Researcher: The target is a cupin type-2 domain-containing protein: MEIIKMDQLKGTERWEGITVKKILKNEDTQVMNLVLQPGDKVPEHSVPVNVFFYIVEGKGTLRIGDEKKVVEAKDIIPCTPNTKMSLQADQGEKFVVLNIKTPSL

The starting nanobody, numbered sequentially along its chain, is: QVQLQESGGGVVGPGGSLRLACAFSGRTFSDYLIAWFRQTPGEERDFVAAINWKGNRASYGDFVEGRFTITRDNAKNTVNLQMNFLKPEDTADYYCAAVDVDYGLYFYDYWGQGTQVTVSS

Co-folded model of the target and the binder:
């Protein structure tokens, strides 16, 4: 049984301080951990596969298509293929999410 | 940096065929998923097709309806879009785009300049 501990992964810094950790990847599933500092933003993007987010820690705002919602730890947010999405951490706290793609890119 | 260059656009009659090519340079091609989008003036870009880094999994926008085929040649650093049974509604600028398969959270970080496809009788 393999156990992956997110807090022990170094990750790679992308775009002004967002940490991206590659958790697992196979043909069917791609899991990434995103660590946003307070106020950080992942800009609008889309991918040609199903995505969902799981909020690990903190509070932030997700835009999925034309809808914008405040989300918090334990929330699960699906996003269908080719739907625009963006994320922004609240001011004053870290925002930690999983991004899950099925299938992988 | 990554550069993408489209070619193969032109004018064709309804029911005709065109083959678009996207040439990739500047980084390791196998690190990237490649997609095609299209755009008419005053509208947002529409997803047309995407192909994974291996070239063995493709996806298509609903309007394609089996008429287009995306393929990939990693030896030549190219992606092709074979477009068959073209309709006037397919008239648009066609763009290729690239996203890093492992770290691309800002998907389609790189875009070509586009190639015009015109379908007219």

Modeller: Every structure and binding outcome here is a computational prediction, not an assay result.

Researcher: My colleague thinks the binder mutation Ala50→Met weakens binding. Is that true?

Modeller: No, predicted binding is comparable. Ala50 in CDR2 rests against target Pro48, and so does methionine, whose extra length finds no new partner. The starting design remains the template, the best so far, on which mutations are made.

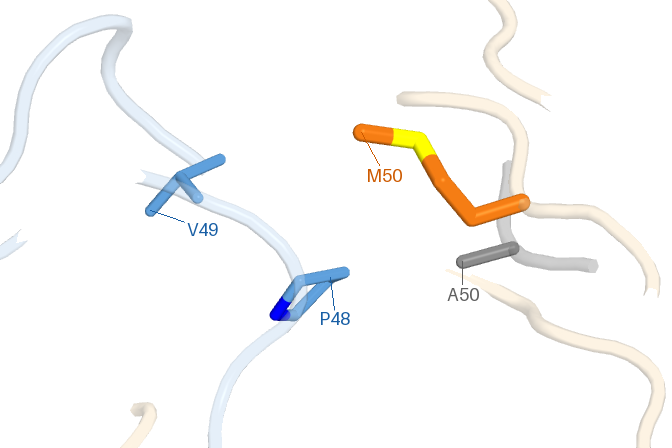
Ala50→Met beside target Pro48 and Val49, with the old side chain gray, the new one orange and target residues blue. Each close-up shows one of several predicted models, with close polar atoms joined by dashes; some don't hold up in repeat predictions, and the text doesn't count them.

Researcher: Would Val101→Met with Tyr106→Ile help or hurt the interaction?

Modeller: They are predicted to hurt. In the template's CDR3, Val101 makes a backbone hydrogen bond to target Gln30 and touches target Leu105, while Tyr106 lies against target Trp15 and Val42. This design has no reliable pose, so neither mutation can be singled out.

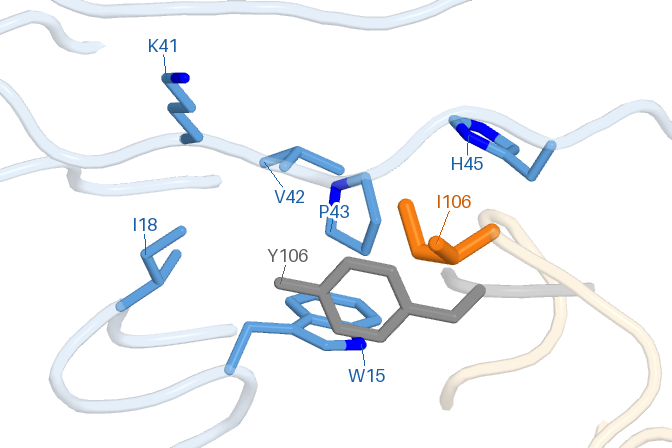
Tyr106→Ile with target Trp15, Val42 and His45.

Researcher: Does a design with Lys54→Tyr and Phe107→Val gain or lose affinity?

Modeller: It loses predicted affinity. Lys54 in CDR2 forms a salt bridge with target Glu27, and Phe107 in CDR3 covers target His45, Ser46 and Val47. Tyrosine lacks the charge and valine the reach, but the new arrangement is too uncertain to show which matters.

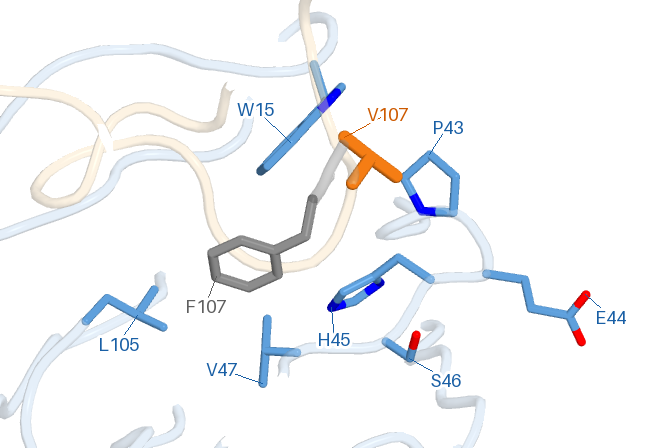
Phe107→Val near target His45, Ser46 and Val47.

Researcher: Do Leu33→Phe and Tyr108→Gly make a better or a worse binder?

Modeller: A worse one, as modelled. Leu33 in CDR1 meets target Leu105, whereas Tyr108 in CDR3 only grazes target Ser46 and Pro48. With one side chain enlarged and the other removed, the nanobody cannot be placed with confidence.

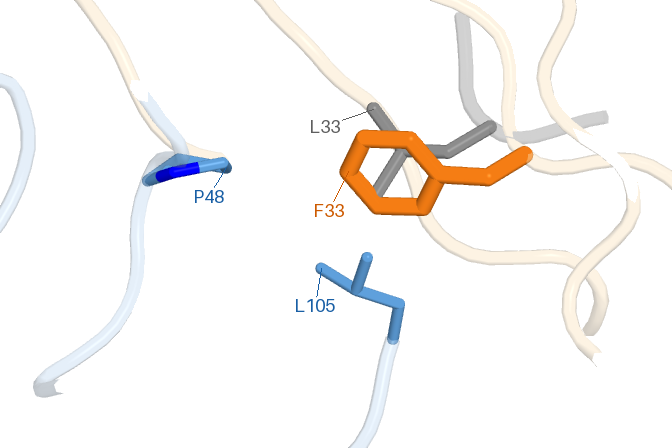
Leu33→Phe with target Pro48 and Leu105.

Researcher: Is it true that Lys54→Arg with Asp102→Glu binds more poorly than the template?

Modeller: No, computed binding is similar. Both mutations conserve charge, and Arg54 keeps the salt bridge to target Glu27. In CDR3, Asp102 pairs with target Lys22 and Lys25; Glu102 still touches and pairs with the former, losing the latter at no apparent net cost. The template stays.

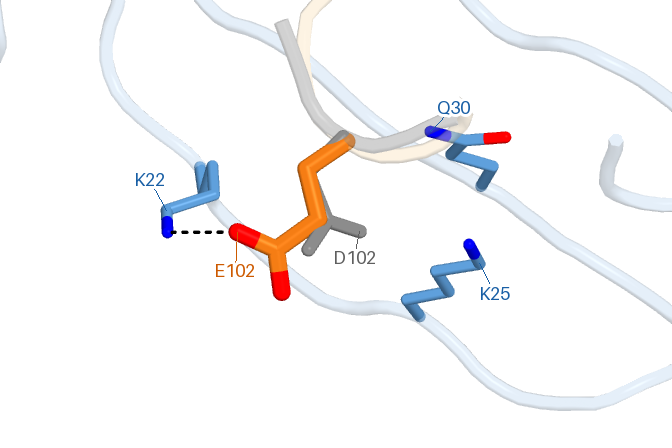
Asp102→Glu near target Lys22, Lys25 and Gln30.

Researcher: Would Leu33→Phe alone help or hurt?

Modeller: It is expected to hurt, even with binder Tyr108 intact. Leucine sits against target Leu105, while the phenylalanine design yields no dependable pose. Both are hydrophobic, so the ring's size or shape is the likelier difficulty.

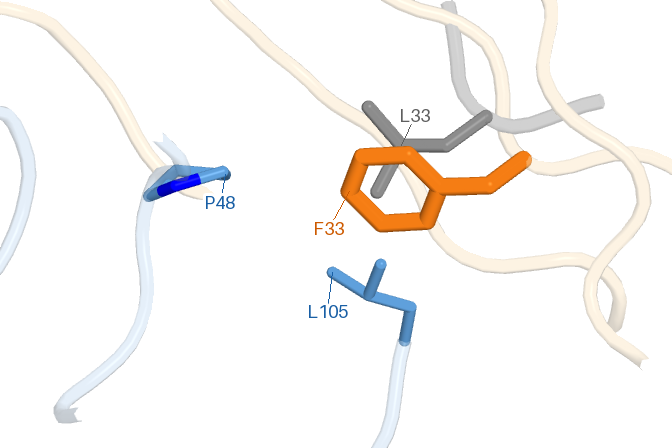
Leu33→Phe beside target Pro48 and Leu105.

Researcher: Does Phe107→Leu gain or lose affinity?

Modeller: Neither; predicted affinity is conserved. Leucine keeps the contact with target Ser46 and gives up those with target His45 and Val47, suggesting that the ring's broader coverage brings little net benefit. The template is unchanged.

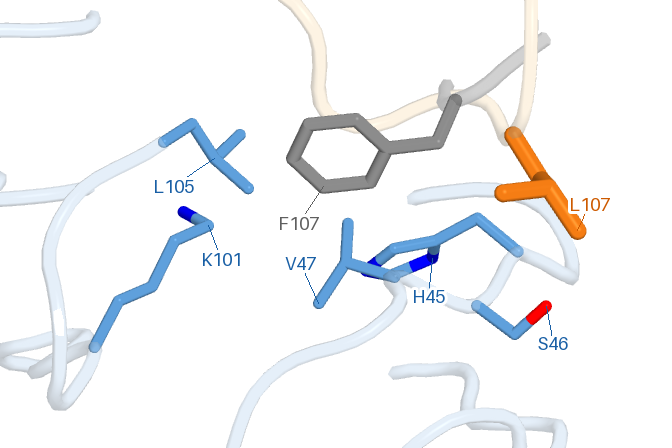
Phe107→Leu with target His45, Ser46 and Val47.

Researcher: Is the binder better or worse with Val99→Leu and Phe107→Ala?

Modeller: Far better, by prediction. Val99 in CDR3 has no lasting target contact, but the longer leucine reaches the hydrophobic target residues Val47 and Leu105. Ala107 gives up the ring's contacts, including target Val47, and just brushes target His45. Removing the ring may make room for leucine, though their contributions cannot be separated. This design becomes the template.

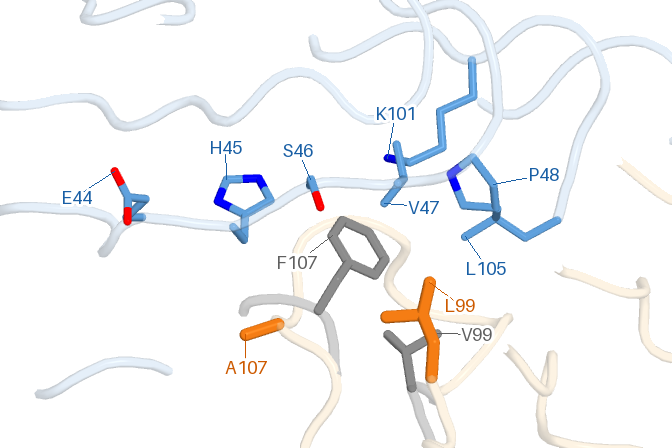
Phe107→Ala and Val99→Leu with target His45, Val47 and Leu105.

Researcher: Is my colleague correct that Ala50→Pro with Ala107→Pro weakens binding?

Modeller: Yes, modelled binding is weaker. Pro50 touches target Pro48 as alanine does, and Pro107 meets target His45 more fully, so the contacts do not explain the loss. Proline's backbone restrictions may be responsible.

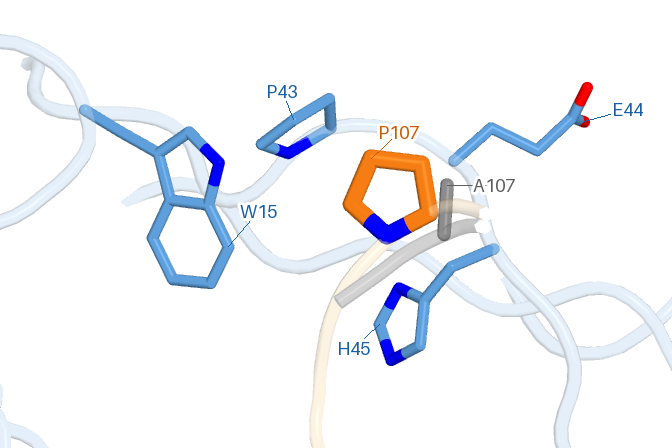
Ala107→Pro near target Trp15, Glu44 and His45.

Researcher: Would Val101→Asp with Tyr108→Phe help or hurt?

Modeller: They hurt predicted binding greatly. In this template, Val101 hydrogen-bonds through its backbone to target Lys25 and Gln30 and leans on target Leu105; Tyr108 skims target Ser46 and Pro48. No trustworthy pose emerges for the new design. A charge beside a hydrophobic leucine could be costly, but the lost tyrosine hydroxyl is not ruled out.

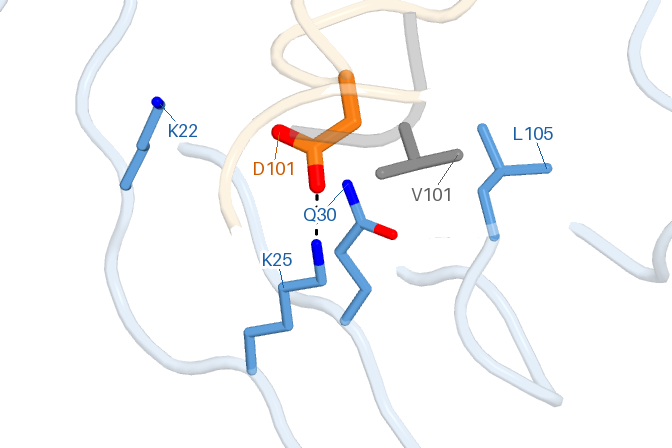
Val101→Asp with target Lys25, Gln30 and Leu105.

Researcher: Is affinity gained or lost with Leu33→Phe and Arg57→His?

Modeller: Much of the computed affinity is lost. The template's Leu33 contacts target Pro48 and Leu105, and Arg57 in CDR2 lies along target Pro103. Histidine is shorter and phenylalanine bulkier, but their placement is too uncertain to apportion the loss.

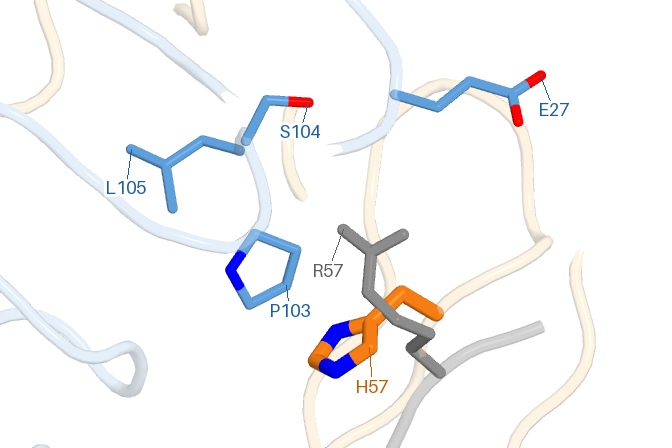
Arg57→His near target Glu27, Pro103 and Ser104.

Researcher: Do the binder mutations Leu105→Val and Tyr106→Phe make it better or worse?

Modeller: Neither; predicted binding stays comparable. Binder Leu105, in CDR3, touches target Trp15 and makes a backbone hydrogen bond to target His45, whereas valine meets target Met32 and Asn99. Phe106 retains tyrosine's contact with target Trp15 and adds target Val42, so the hydroxyl looks dispensable. Neither mutation is kept.

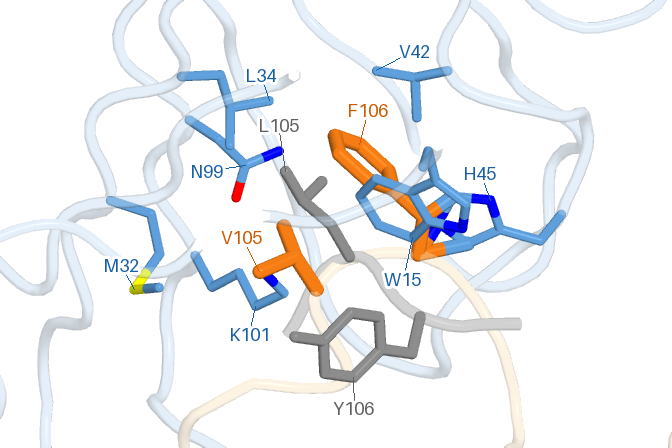
Tyr106→Phe and Leu105→Val with target Trp15, Met32, Val42 and Asn99.

Researcher: Is it true that Leu99→Val with Asp109→Arg binds more poorly?

Modeller: Yes, it is predicted to. Valine loses leucine's contacts with target Val47 and Leu105. Asp109 in CDR3 has no stable partner, while arginine brings a positive charge close to target Arg14. Lost packing and repulsion may both contribute, despite a firmer contact between binder Ala107 and target His45.

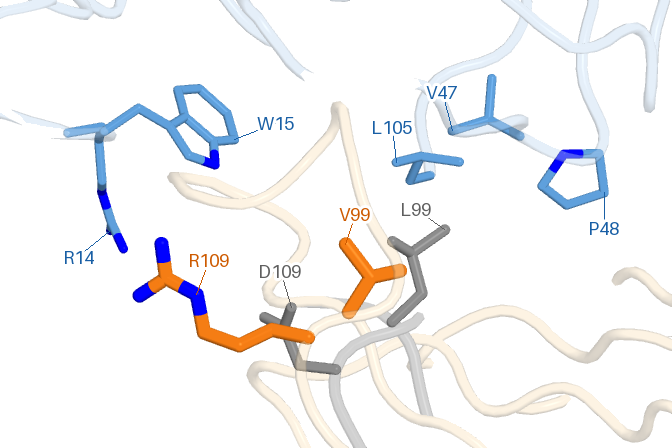
Leu99→Val and Asp109→Arg with target Arg14, Val47 and Leu105.

Researcher: Would the binder's Leu105→Val help or hurt by itself?

Modeller: Neither, really, as computed. Valine keeps the contact with target Trp15 and the backbone hydrogen bond to target His45, and adds target Met32, Leu34 and Asn99. Binder Tyr103 also gains a hydrogen bond to target Thr12. The extra contacts bring no clear advantage, and the template stays.

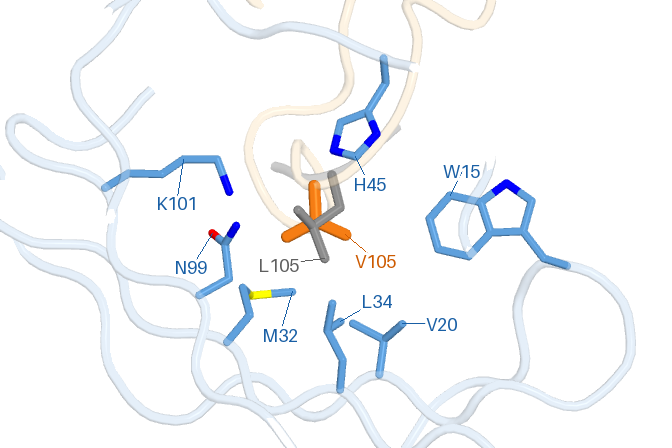
Leu105→Val among target Trp15, Met32, Leu34 and Asn99.

Researcher: Does a design with Leu33→Phe and Ser59→Thr gain or lose affinity?

Modeller: It loses a great deal of predicted affinity. Phe33 keeps leucine's contacts with target Pro48 and Leu105, while Thr59 in CDR2 loses serine's faint touch on target Pro48. Binder Leu99 and Tyr103 also part from target Leu105 and Lys22, respectively. The ring may be displacing CDR3, though threonine could share in the loss.

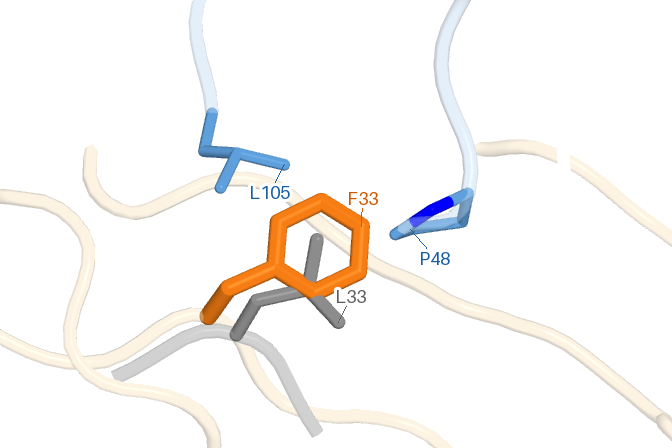
Leu33→Phe near target Pro48 and Leu105.

Researcher: Does Ala107→Gly give a better or a worse binder?

Modeller: A better one, by prediction, and it becomes the template. Alanine grazes target His45, and glycine only grazes target His45 and Ser46, so contacts hardly account for this. Glycine's backbone freedom may let CDR3 settle more comfortably.

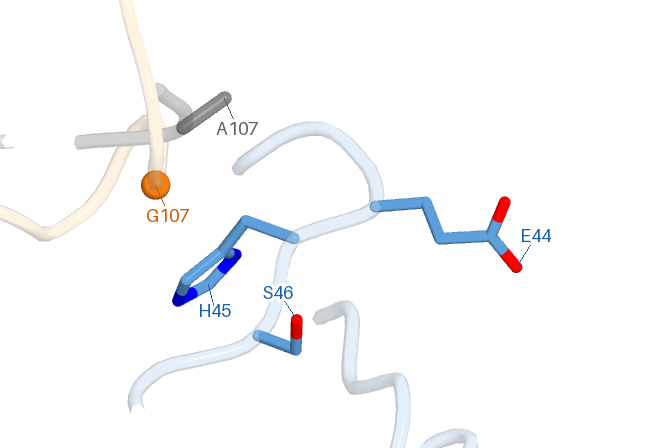
Ala107→Gly beside target Glu44, His45 and Ser46.

Researcher: My colleague thinks the binder mutations Leu105→Val and Asp109→Ala weaken binding. Is that true?

Modeller: No, predicted binding is stronger, and both enter the template. Valine retains contacts with target Val20 and Leu34 but loses target Trp15 and the backbone hydrogen bond to target His45. Binder position 109 has no persistent contact before or after, while binder Lys54 regains its salt bridge with target Glu27. Valine's neutrality on the previous template hints at a role for Ala109, but no design isolates it, and the local contacts do not explain the gain.

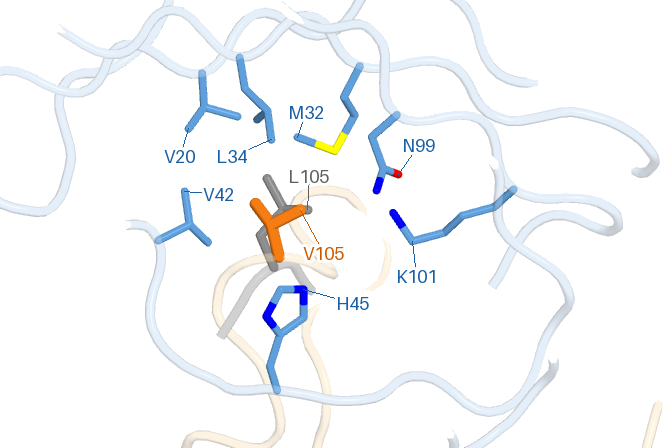
Leu105→Val with target Val20, Leu34 and His45.

Researcher: Would Leu33→Phe alone help or hurt on this template?

Modeller: It hurts modelled binding severely. The ring meets target Pro48 and Leu105 as leucine does, but binder Phe47 in the framework loses its contact with target Pro48, suggesting that the added bulk disturbs its neighbours.

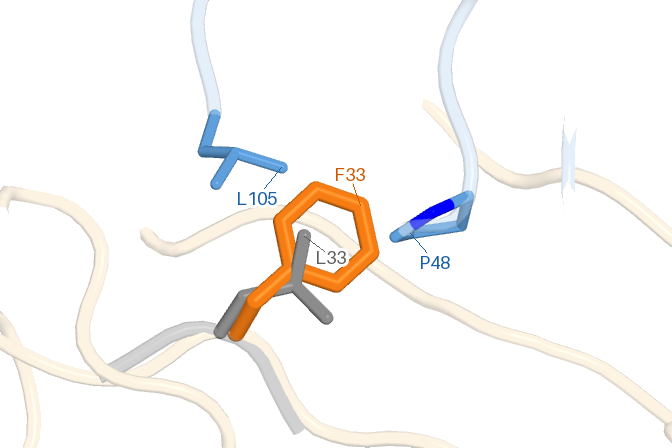
Leu33→Phe with target Pro48 and Leu105.

Researcher: Is affinity gained or lost with Leu99→Arg and Gly107→Leu?

Modeller: Predicted affinity falls sharply. Leu99 lies against target Val47 and Leu105, and Gly107 brushes target His45. A charge on that hydrophobic patch and the loss of glycine's flexibility could both be costly, but there is no reliable pose to distinguish them.

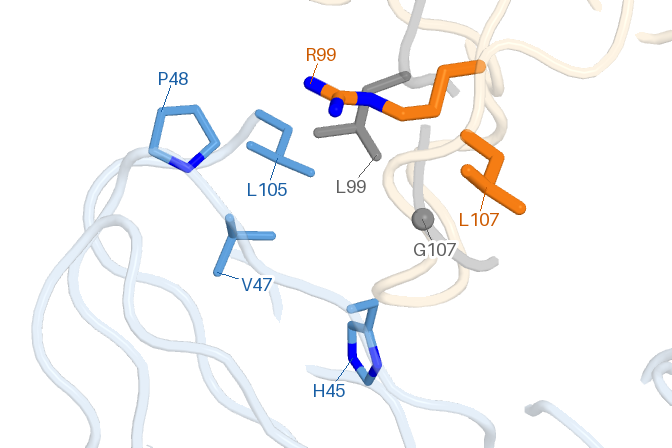
Leu99→Arg and Gly107→Leu with target His45, Val47 and Leu105.

Researcher: Which design is best overall?

Modeller: The one with Val99→Leu, Leu105→Val, Phe107→Gly and Asp109→Ala, which has a confidently modelled interface and is predicted to bind far better than the start: QVQLQESGGGVVGPGGSLRLACAFSGRTFSDYLIAWFRQTPGEERDFVAAINWKGNRASYGDFVEGRFTITRDNAKNTVNLQMNFLKPEDTADYYCAALDVDYGVYGYAYWGQGTQVTVSS

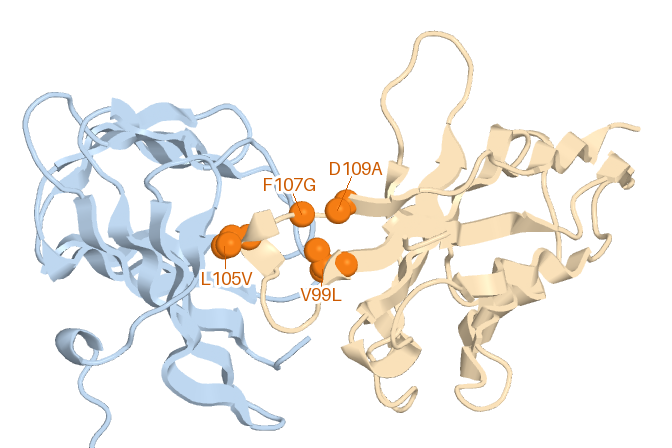
The final complex, with the target pale blue, the binder pale orange and side chains that differ from the start as orange spheres.

Researcher: What does this target want from a binder?

Modeller: The predictions favor leucines at binder positions 33 and 99 against the target's Val47, Pro48 and Leu105 patch, supported by binder Phe47, Ala50 and Val101. Binder Tyr103 and Val105 cover the target's Val20, Met32 and Leu34, and an aromatic ring at binder 106 meets target Trp15. Binder Glu44, Lys54 and Asp102 supply opposite charges to target Lys84, Glu27 and the Lys22 and Lys25 pair, respectively. Glycine is favored at binder 107, and alanine suits 109. The predictions argue most clearly against phenylalanine at binder 33, and more tentatively, from paired mutations, against charges at 99 or 101, arginine at 109 and prolines at 50 and 107.